User: What is the target, and where does the binder sit on it?

Model: It is a bacterial lipoyl-binding domain-containing protein, possibly just one domain of it. The binder, a nanobody, sits on beta strands and their neighbouring loops. All structures and binding outcomes here are computed, with none measured.

User: Here are the sequences.

Target: MFVDVTVPQFAEGATRIKLNRWLCAVGDQVAEAQEIAEATTDKIAVSIEAPAAGRLAEILIEPGEAVSVGQAIGRIETT

Starting nanobody: QVQLQESGGGLVQAGGSLRLSCAASGSRGPFAFMGWYRQAPGKQRELVAHSDFFGDPDYADSVKGRFTISRDNAKNTVYLQMNSLKPEDTAVYYCNALKIRGIDRSDEYWGQGTQVTVSS

Modelled complex:
Amino acid sequence: MFVDVTVPQFAEGATRIKLNRWLCAVGDQVAEAQEIAEATTDKIAVSIEAPAAGRLAEILIEPGEAVSVGQAIGRIETT
Amino acid sequence: QVQLQESGGGLVQAGGSLRLSCAASGSRGPFAFMGWYRQAPGKQRELVAHSDFFGDPDYADSVKGRFTISRDNAKNTVYLQMNSLKPEDTAVYYCNALKIRGIDRSDEYWGQGTQVTVSS
């Protein structure tokens, strides 16, 4: 079973979100709420968390690429 | 779990300098803000300085021109260079950091504090 890692809304009206880096690699075990990616806006740096425990199975967005709220950036394989 | 560890406090004569450091452990992700508060005996804790992720500082009026905040994001570490110290700067200095994870989802962290004593 797979769960998408999506970009949350960090602040009202936040725009120009960029994926800055991944904090783990494909194949890593992650816990629910573990920080797995870092994103920046023009105002702040924010943490993107694993939505569930499991294995980071896919990375869909490379560092430096623009992203939008709700966009899938990776997938976690659960159980 | 996130822990903030201050260092660099101590006893110094008026006019002297100290450099405080605060390293965050237990998180690899970013802190939106890192900074310093201080509390003297019998007084309320007050902001000294803070820095956003991009290095833009904000200072209390009482320390402007004497104190400089900086941070190293790769190490999740914030520094406070304190020059021209006065007896009035005597306090426990606390590291403070804010992590943002979403709307209404932020966490604030505090260090245990480091004593700075400025003798006249």

How do they meet?

Model: Numbering runs sequentially along each chain, without an antibody scheme. The binder's CDR1 lies near the target's Arg21, Glu35 and Glu38, and CDR2 rests on the target's Lys43 to Ala45. CDR3 pairs backbones with the target's Ser47 and Gln9 and forms salt bridges to its Glu35 and Glu49. Replaced residues are always the binder's, and the partners they contact are the target's.

User: The first step puts glycine in place of Pro30, which rests on Glu38 and Ala45 to Ser47, and threonine in place of Ile103, which lies against Gln9 to Ala11. Can this variant out-bind the start?

Model: No, it is predicted to tie, so the start remains the current lead. Gly30 trades proline's packing for a backbone hydrogen bond to Glu38. Thr103 keeps the backbone pairing and Phe10 contact, and adds a hydrogen bond to Gln9's backbone. Polar gains may offset lost packing.

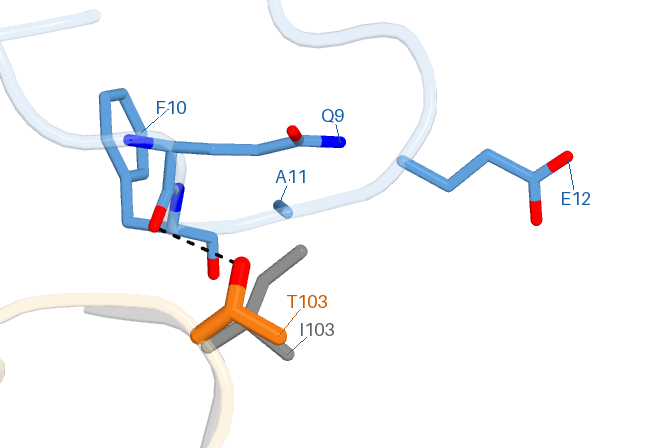
Threonine in place of Ile103 beside the target's Gln9 to Glu12, with the old side chain gray, the new orange and the target blue. These views use one predicted model apiece and draw its polar contacts as dashes; the text goes by what most predictions agree on, which may be fewer bonds.

User: Next is asparagine in place of Gly29, which grazes Leu23, Glu35 and Ser47, with alanine in place of Phe54, which lies on Lys43 and Ile44. Does that give better affinity?

Model: No, predicted affinity is far poorer, and no reliable pose emerges. Losing the ring or crowding the glycine's position could each be responsible.

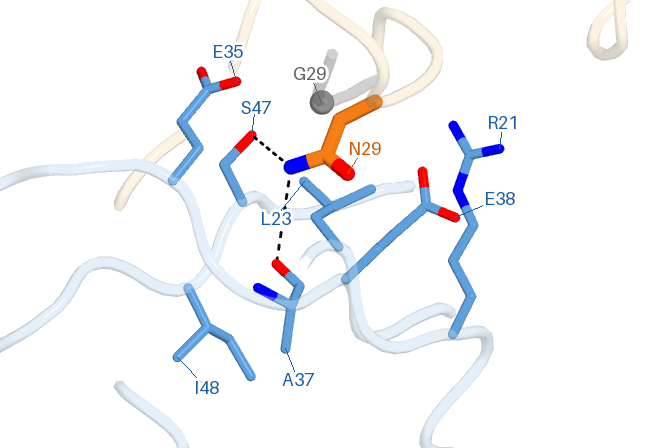
Asparagine in place of Gly29, near the target's Leu23, Glu35 and Ser47.

User: Would lysine in place of Ala32, which just brushes Ala45, with isoleucine in place of Phe54, on Lys43 and Ile44, be preferred?

Model: No, the current lead is predicted to bind far better, and the variant finds no convincing placement. Isoleucine is hydrophobic but lacks a flat face, while lysine may be too long for its spot.

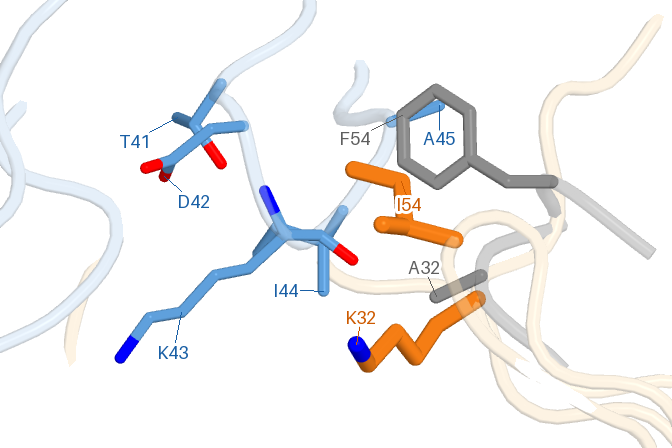
Isoleucine in place of Phe54 and lysine in place of Ala32, laid onto the earlier pose beside the target's Thr41 to Ala45.

User: Would I regret ordering aspartate in place of Gly29, close to Glu35, with serine in place of Phe54, on Lys43 and Ile44?

Model: Probably; predicted binding gets far worse, again without a trustworthy pose. Aspartate might repel Glu35, but the common thread in these three steps is losing the ring at 54.

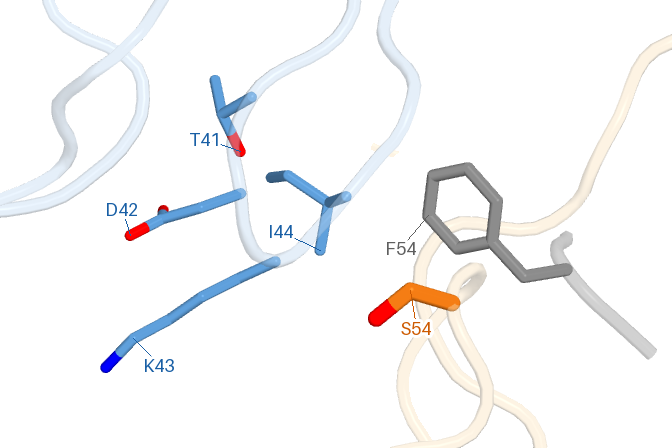
Serine in place of Phe54, beside the target's Thr41 to Ile44.

User: Now take serine in place of Pro30, on Glu38 and Ala45 to Ser47, and tryptophan in place of Arg101, which salt-bridges Glu49. Can that out-bind the current lead?

Model: Yes, it is predicted to, and it becomes the current lead. Ser30 hydrogen-bonds to Arg21 and Glu38, and its backbone also bonds to Glu38. A hydroxyl can both donate and accept, which suits these oppositely charged neighbours. Trp101 gives up the salt bridge but spreads over Glu35, Ser47 and Glu49. Either replacement could account for the gain.

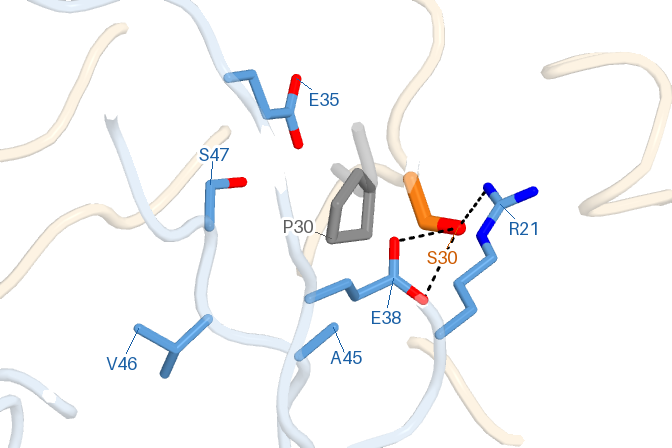
Serine in place of Pro30, with the target's Arg21, Glu35, Glu38 and Ala45 to Ser47.

User: Does proline in place of Ser30, bonded to Arg21 and Glu38, with lysine in place of Trp101, across Glu35, Ser47 and Glu49, improve affinity?

Model: No, computed affinity is poorer. Proline regains its packing and Lys101 salt-bridges Glu49, much as at the start. Those contacts seem worth less than serine's hydrogen bonds and tryptophan's broad face together.

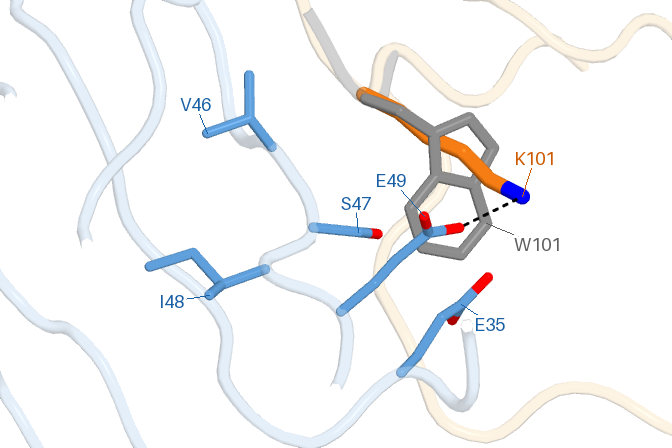
Lysine in place of Trp101, beside the target's Glu35 and Val46 to Glu49.

User: Would tyrosine in place of Phe33, which touches Ile44, and leucine in place of Phe53, which covers Thr40 and Ala45, be preferred?

Model: No; neither design is predicted to bind better, so the current lead stays. Tyr33 only skims Lys43, Leu53 keeps just Ala45, and the binder's Phe54 loses contacts too. The contacts don't explain why this costs so little.

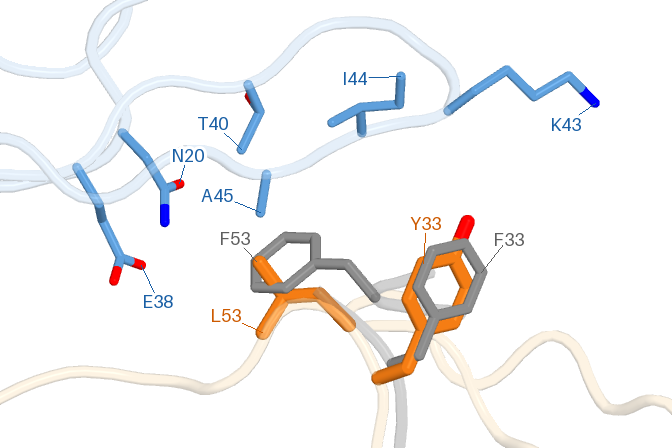
Leucine in place of Phe53 and tyrosine in place of Phe33, near the target's Thr40 and Lys43 to Ala45.

User: Would I regret tryptophan in place of Ser30, the partner of Arg21 and Glu38, with glutamate in place of Phe54, now lying along Thr41 to Lys43?

Model: Probably; modelled binding gets worse. Trp30 leans on Arg21 and keeps the backbone bond to Glu38, but the hydroxyl's bonds are gone. Glu54 touches only Lys43, without a salt bridge, so its charge apparently cannot make up for the ring.

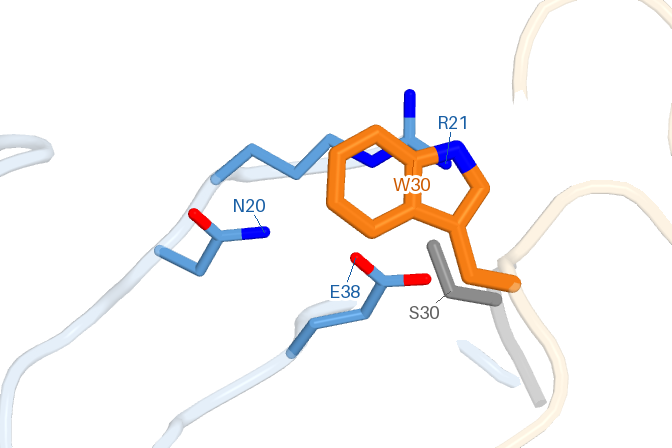
Tryptophan in place of Ser30, beside the target's Asn20, Arg21 and Glu38.

User: Can phenylalanine in place of Gly29, lightly touching Arg21, Leu23, Glu35 and Glu38, with valine in place of Phe53, on Thr40 and Ala45, out-bind the current lead?

Model: No, it falls far short in the prediction. Phe29's backbone bonds to Arg21, while the binder's Ser30 loses Arg21 and its backbone bond to Glu38, turning toward Glu35. Val53 keeps only Ala45, as leucine does in the tied variant, so I suspect the bulk at 29 displaces CDR1.

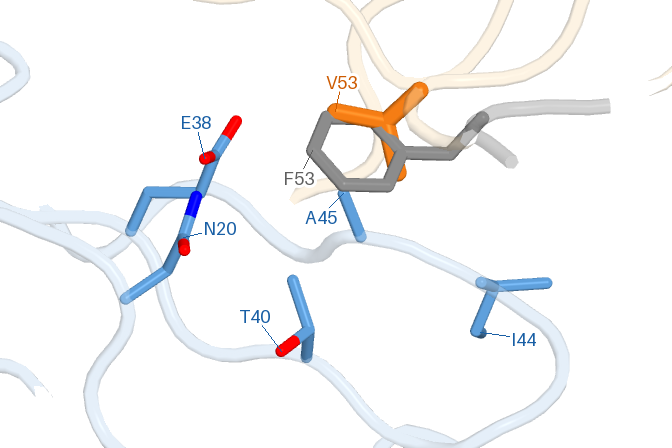
Valine in place of Phe53, near the target's Thr40, Ile44 and Ala45.

User: What about alanine in place of that same Gly29, with tyrosine in place of Gly102, which grazes Gln9 and Phe10? Is affinity better?

Model: No, it is predicted to be far poorer. Ala29 presses on Glu35 and Tyr102 on Pro8, but the binder's Ser30 again loses Arg21. Even a methyl group at 29 may disturb the loop, though losing glycine's flexibility at 102 could also matter.

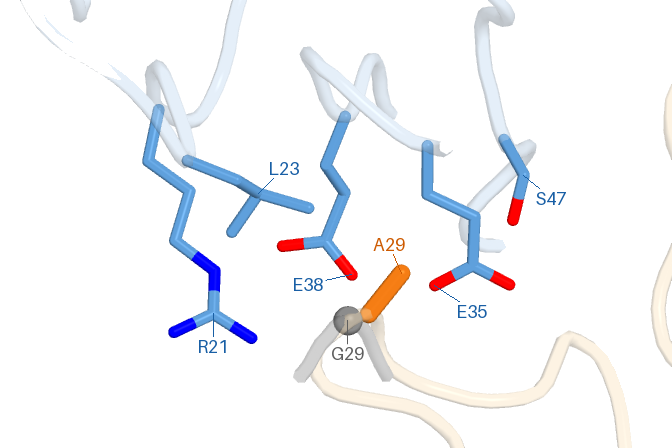
Alanine in place of Gly29, among the target's Arg21, Leu23, Glu35, Glu38 and Ser47.

User: Take threonine in place of Lys99, which salt-bridges Glu35 and touches Ser47, and glutamine in place of Trp101, over Glu35, Ser47 and Glu49. Would that be preferred?

Model: No, the current lead is expected to bind far better, and the variant has no dependable pose. Removing a positive charge and a large ring together probably leaves too little holding this acidic patch.

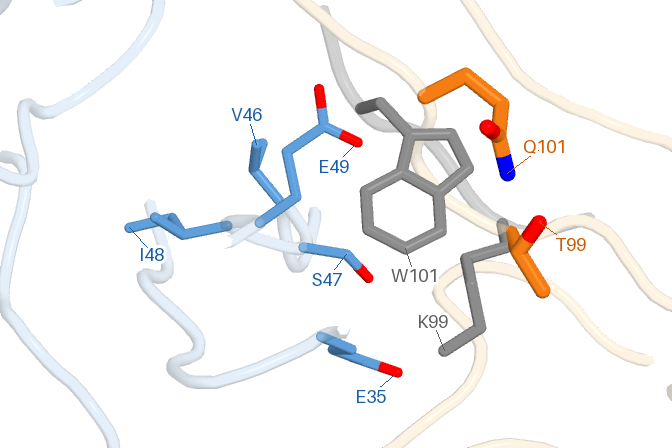
Glutamine in place of Trp101 and threonine in place of Lys99, laid onto the earlier pose by the target's Glu35, Ser47 and Glu49.

User: Would I regret tryptophan in place of Phe54, along Thr41 to Lys43, with threonine in place of Ser106, which has no lasting target contact?

Model: No, predicted binding improves, making this the current lead. Trp54 covers Thr40, Asp42 and Lys43 and hydrogen-bonds to Thr41's backbone. Its indole offers a wider face and an NH donor that phenylalanine lacks. Thr106 still makes no steady contact, so tryptophan is the likelier cause, though it isn't tested alone.

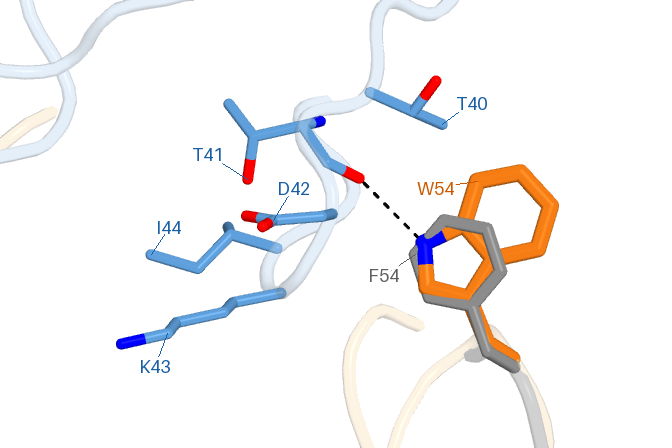
Tryptophan in place of Phe54, against the target's Thr40 to Ile44.

User: Can aspartate in place of Ser30, bonded to Arg21 and Glu38, with phenylalanine in place of Ile103, paired with Gln9 and touching Phe10 and Ala11, out-bind that?

Model: No, it is predicted to fall short. Asp30 gains a salt bridge to Arg21 but brings its negative charge close to Glu38, which may outweigh the gain. Phe103 keeps isoleucine's contacts and adds packing on Gln9, though its bulk could also contribute to the decline.

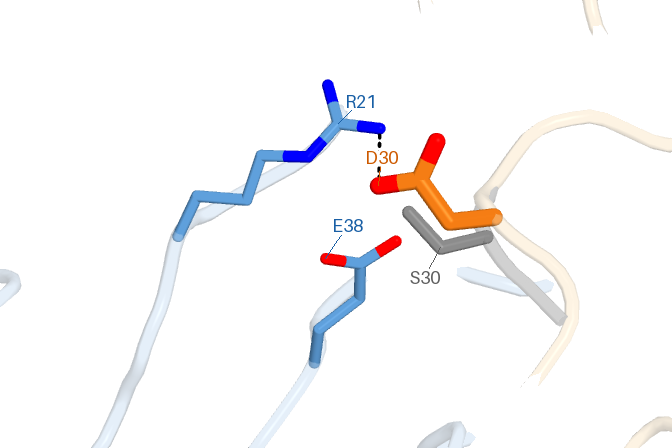
Aspartate in place of Ser30, beside the target's Arg21 and Glu38.

User: Does asparagine in place of Ile100, whose backbone pairs with Ser47, and valine in place of Arg105, which salt-bridges Glu49, give better affinity?

Model: No, far poorer predicted affinity. Asn100 keeps the pairing and touches Ile44, while Val105 has no stable partner. With tryptophan at 101, Arg105 supplies the only salt bridge to Glu49, so its loss is a plausible cause. A polar amide beside Ile44 may also hurt.

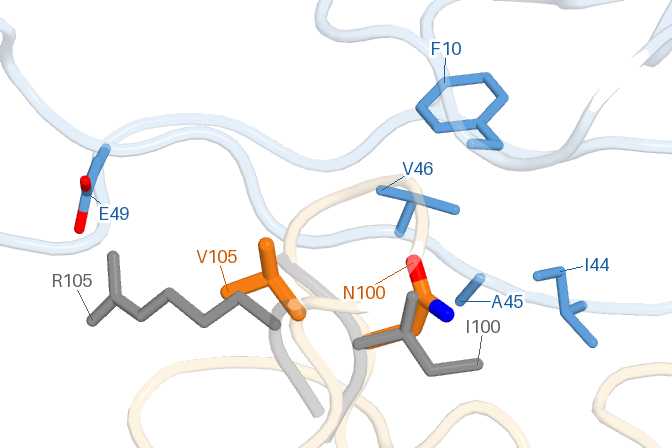
Asparagine in place of Ile100 and valine in place of Arg105, with the target's Phe10, Ile44 to Val46 and Glu49.

User: Consider leucine in place of Arg28, which hydrogen-bonds to the backbones of Leu23 and Glu35, and tyrosine in place of Phe53, on Thr40 and Ala45. Would it be preferred?

Model: No; the two come out about level in predicted binding, and the current lead stays. Leu28 rests on Leu23 and bonds through its backbone to Arg21. Tyr53 adds Ile44 and a hydrogen bond to Asn20. These gains may just balance arginine's lost bonds.

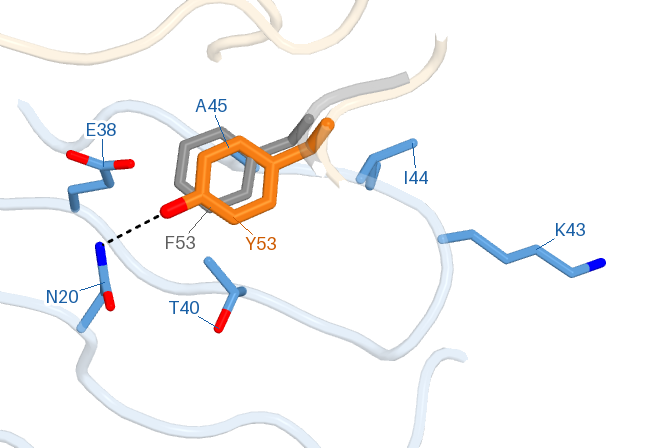
Tyrosine in place of Phe53, near the target's Asn20, Thr40, Ile44 and Ala45.

User: Would I regret tyrosine in place of Ile100, paired with Ser47, and leucine in place of Ile103, paired with Gln9 and touching Phe10 and Ala11?

Model: Probably; computed binding gets worse. Both backbone pairings survive and Tyr100 reaches Val46, but Leu103 packs only on Gln9, leaving Phe10 and Ala11. Both replacements remove beta branching, which favors an extended backbone, and that may matter here.

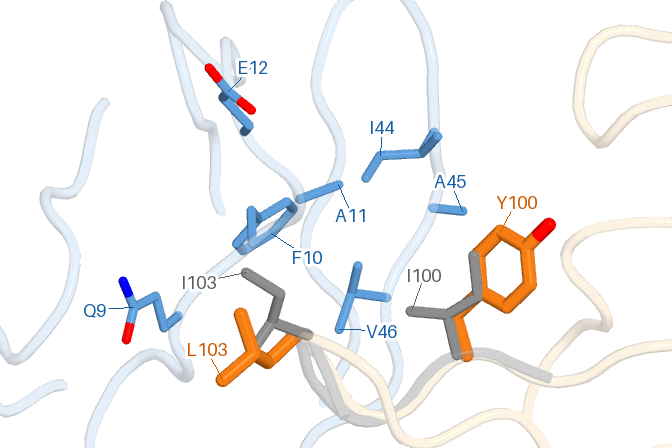
Tyrosine in place of Ile100 and leucine in place of Ile103, by the target's Gln9 to Glu12 and Ile44 to Val46.

User: Can serine in place of Ala32, which brushes Ala45, with threonine in place of Ile103, against Gln9 to Ala11, out-bind the current lead?

Model: Yes, it is predicted to, and it takes over. Ser32 hydrogen-bonds to Ala45's backbone. Thr103 retains beta branching, the pairing and the Phe10 contact, and adds a bond to Gln9's backbone. Small hydroxyl groups seem suited to this exposed backbone. Thr103 also appears in the first step's tie, with a different companion and background, so the credit can't be divided.

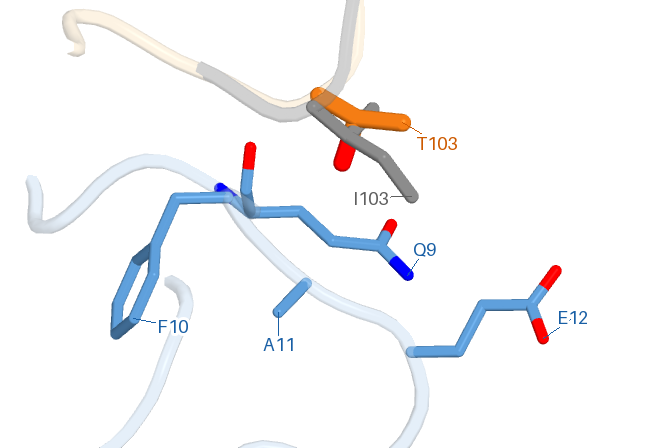
Threonine in place of Ile103, beside the target's Gln9 to Glu12.

User: Which design is best overall?

Model: That one, with a confidently modelled interface and far better predicted binding than the start. It carries Ser30, Ser32, Trp54, Trp101, Thr103 and Thr106.

Final nanobody: QVQLQESGGGLVQAGGSLRLSCAASGSRGSFSFMGWYRQAPGKQRELVAHSDFWGDPDYADSVKGRFTISRDNAKNTVYLQMNSLKPEDTAVYYCNALKIWGTDRTDEYWGQGTQVTVSS

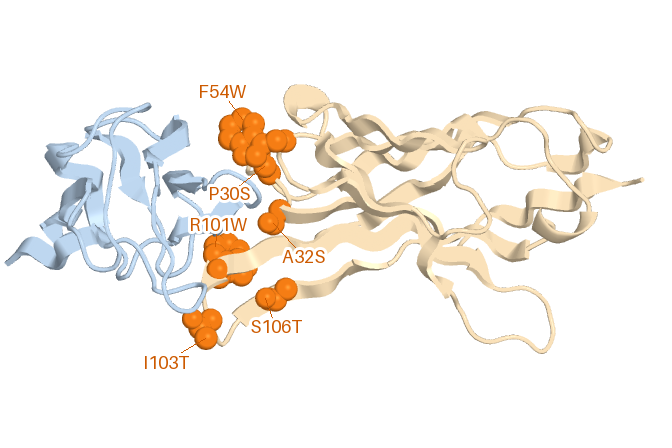
The whole final complex, with the target pale blue, the binder pale orange and side chains that differ from the start as orange spheres.

User: So what does this target want from a binder?

Model: The predictions favor a large aromatic at binder position 54, ideally tryptophan, over the target's Thr40 to Lys43, and tryptophan at 101 across its Glu35, Ser47 and Glu49. They favor keeping the binder's Lys99 and Arg105 opposite those two glutamates, and beta-branched residues at 100 and 103, where the backbones pair. Small hydroxyl side chains suit 30, by the target's Arg21 and Glu38, and 32 and 103, by its backbone. Positions 28, 33 and 53 seem more tolerant.

They disfavor replacing the binder's Gly29, losing the ring at 54, putting bulk or negative charge at 30, and removing the positive charges at 99 and 105. Because every step combines two replacements, each single-position preference remains an inference.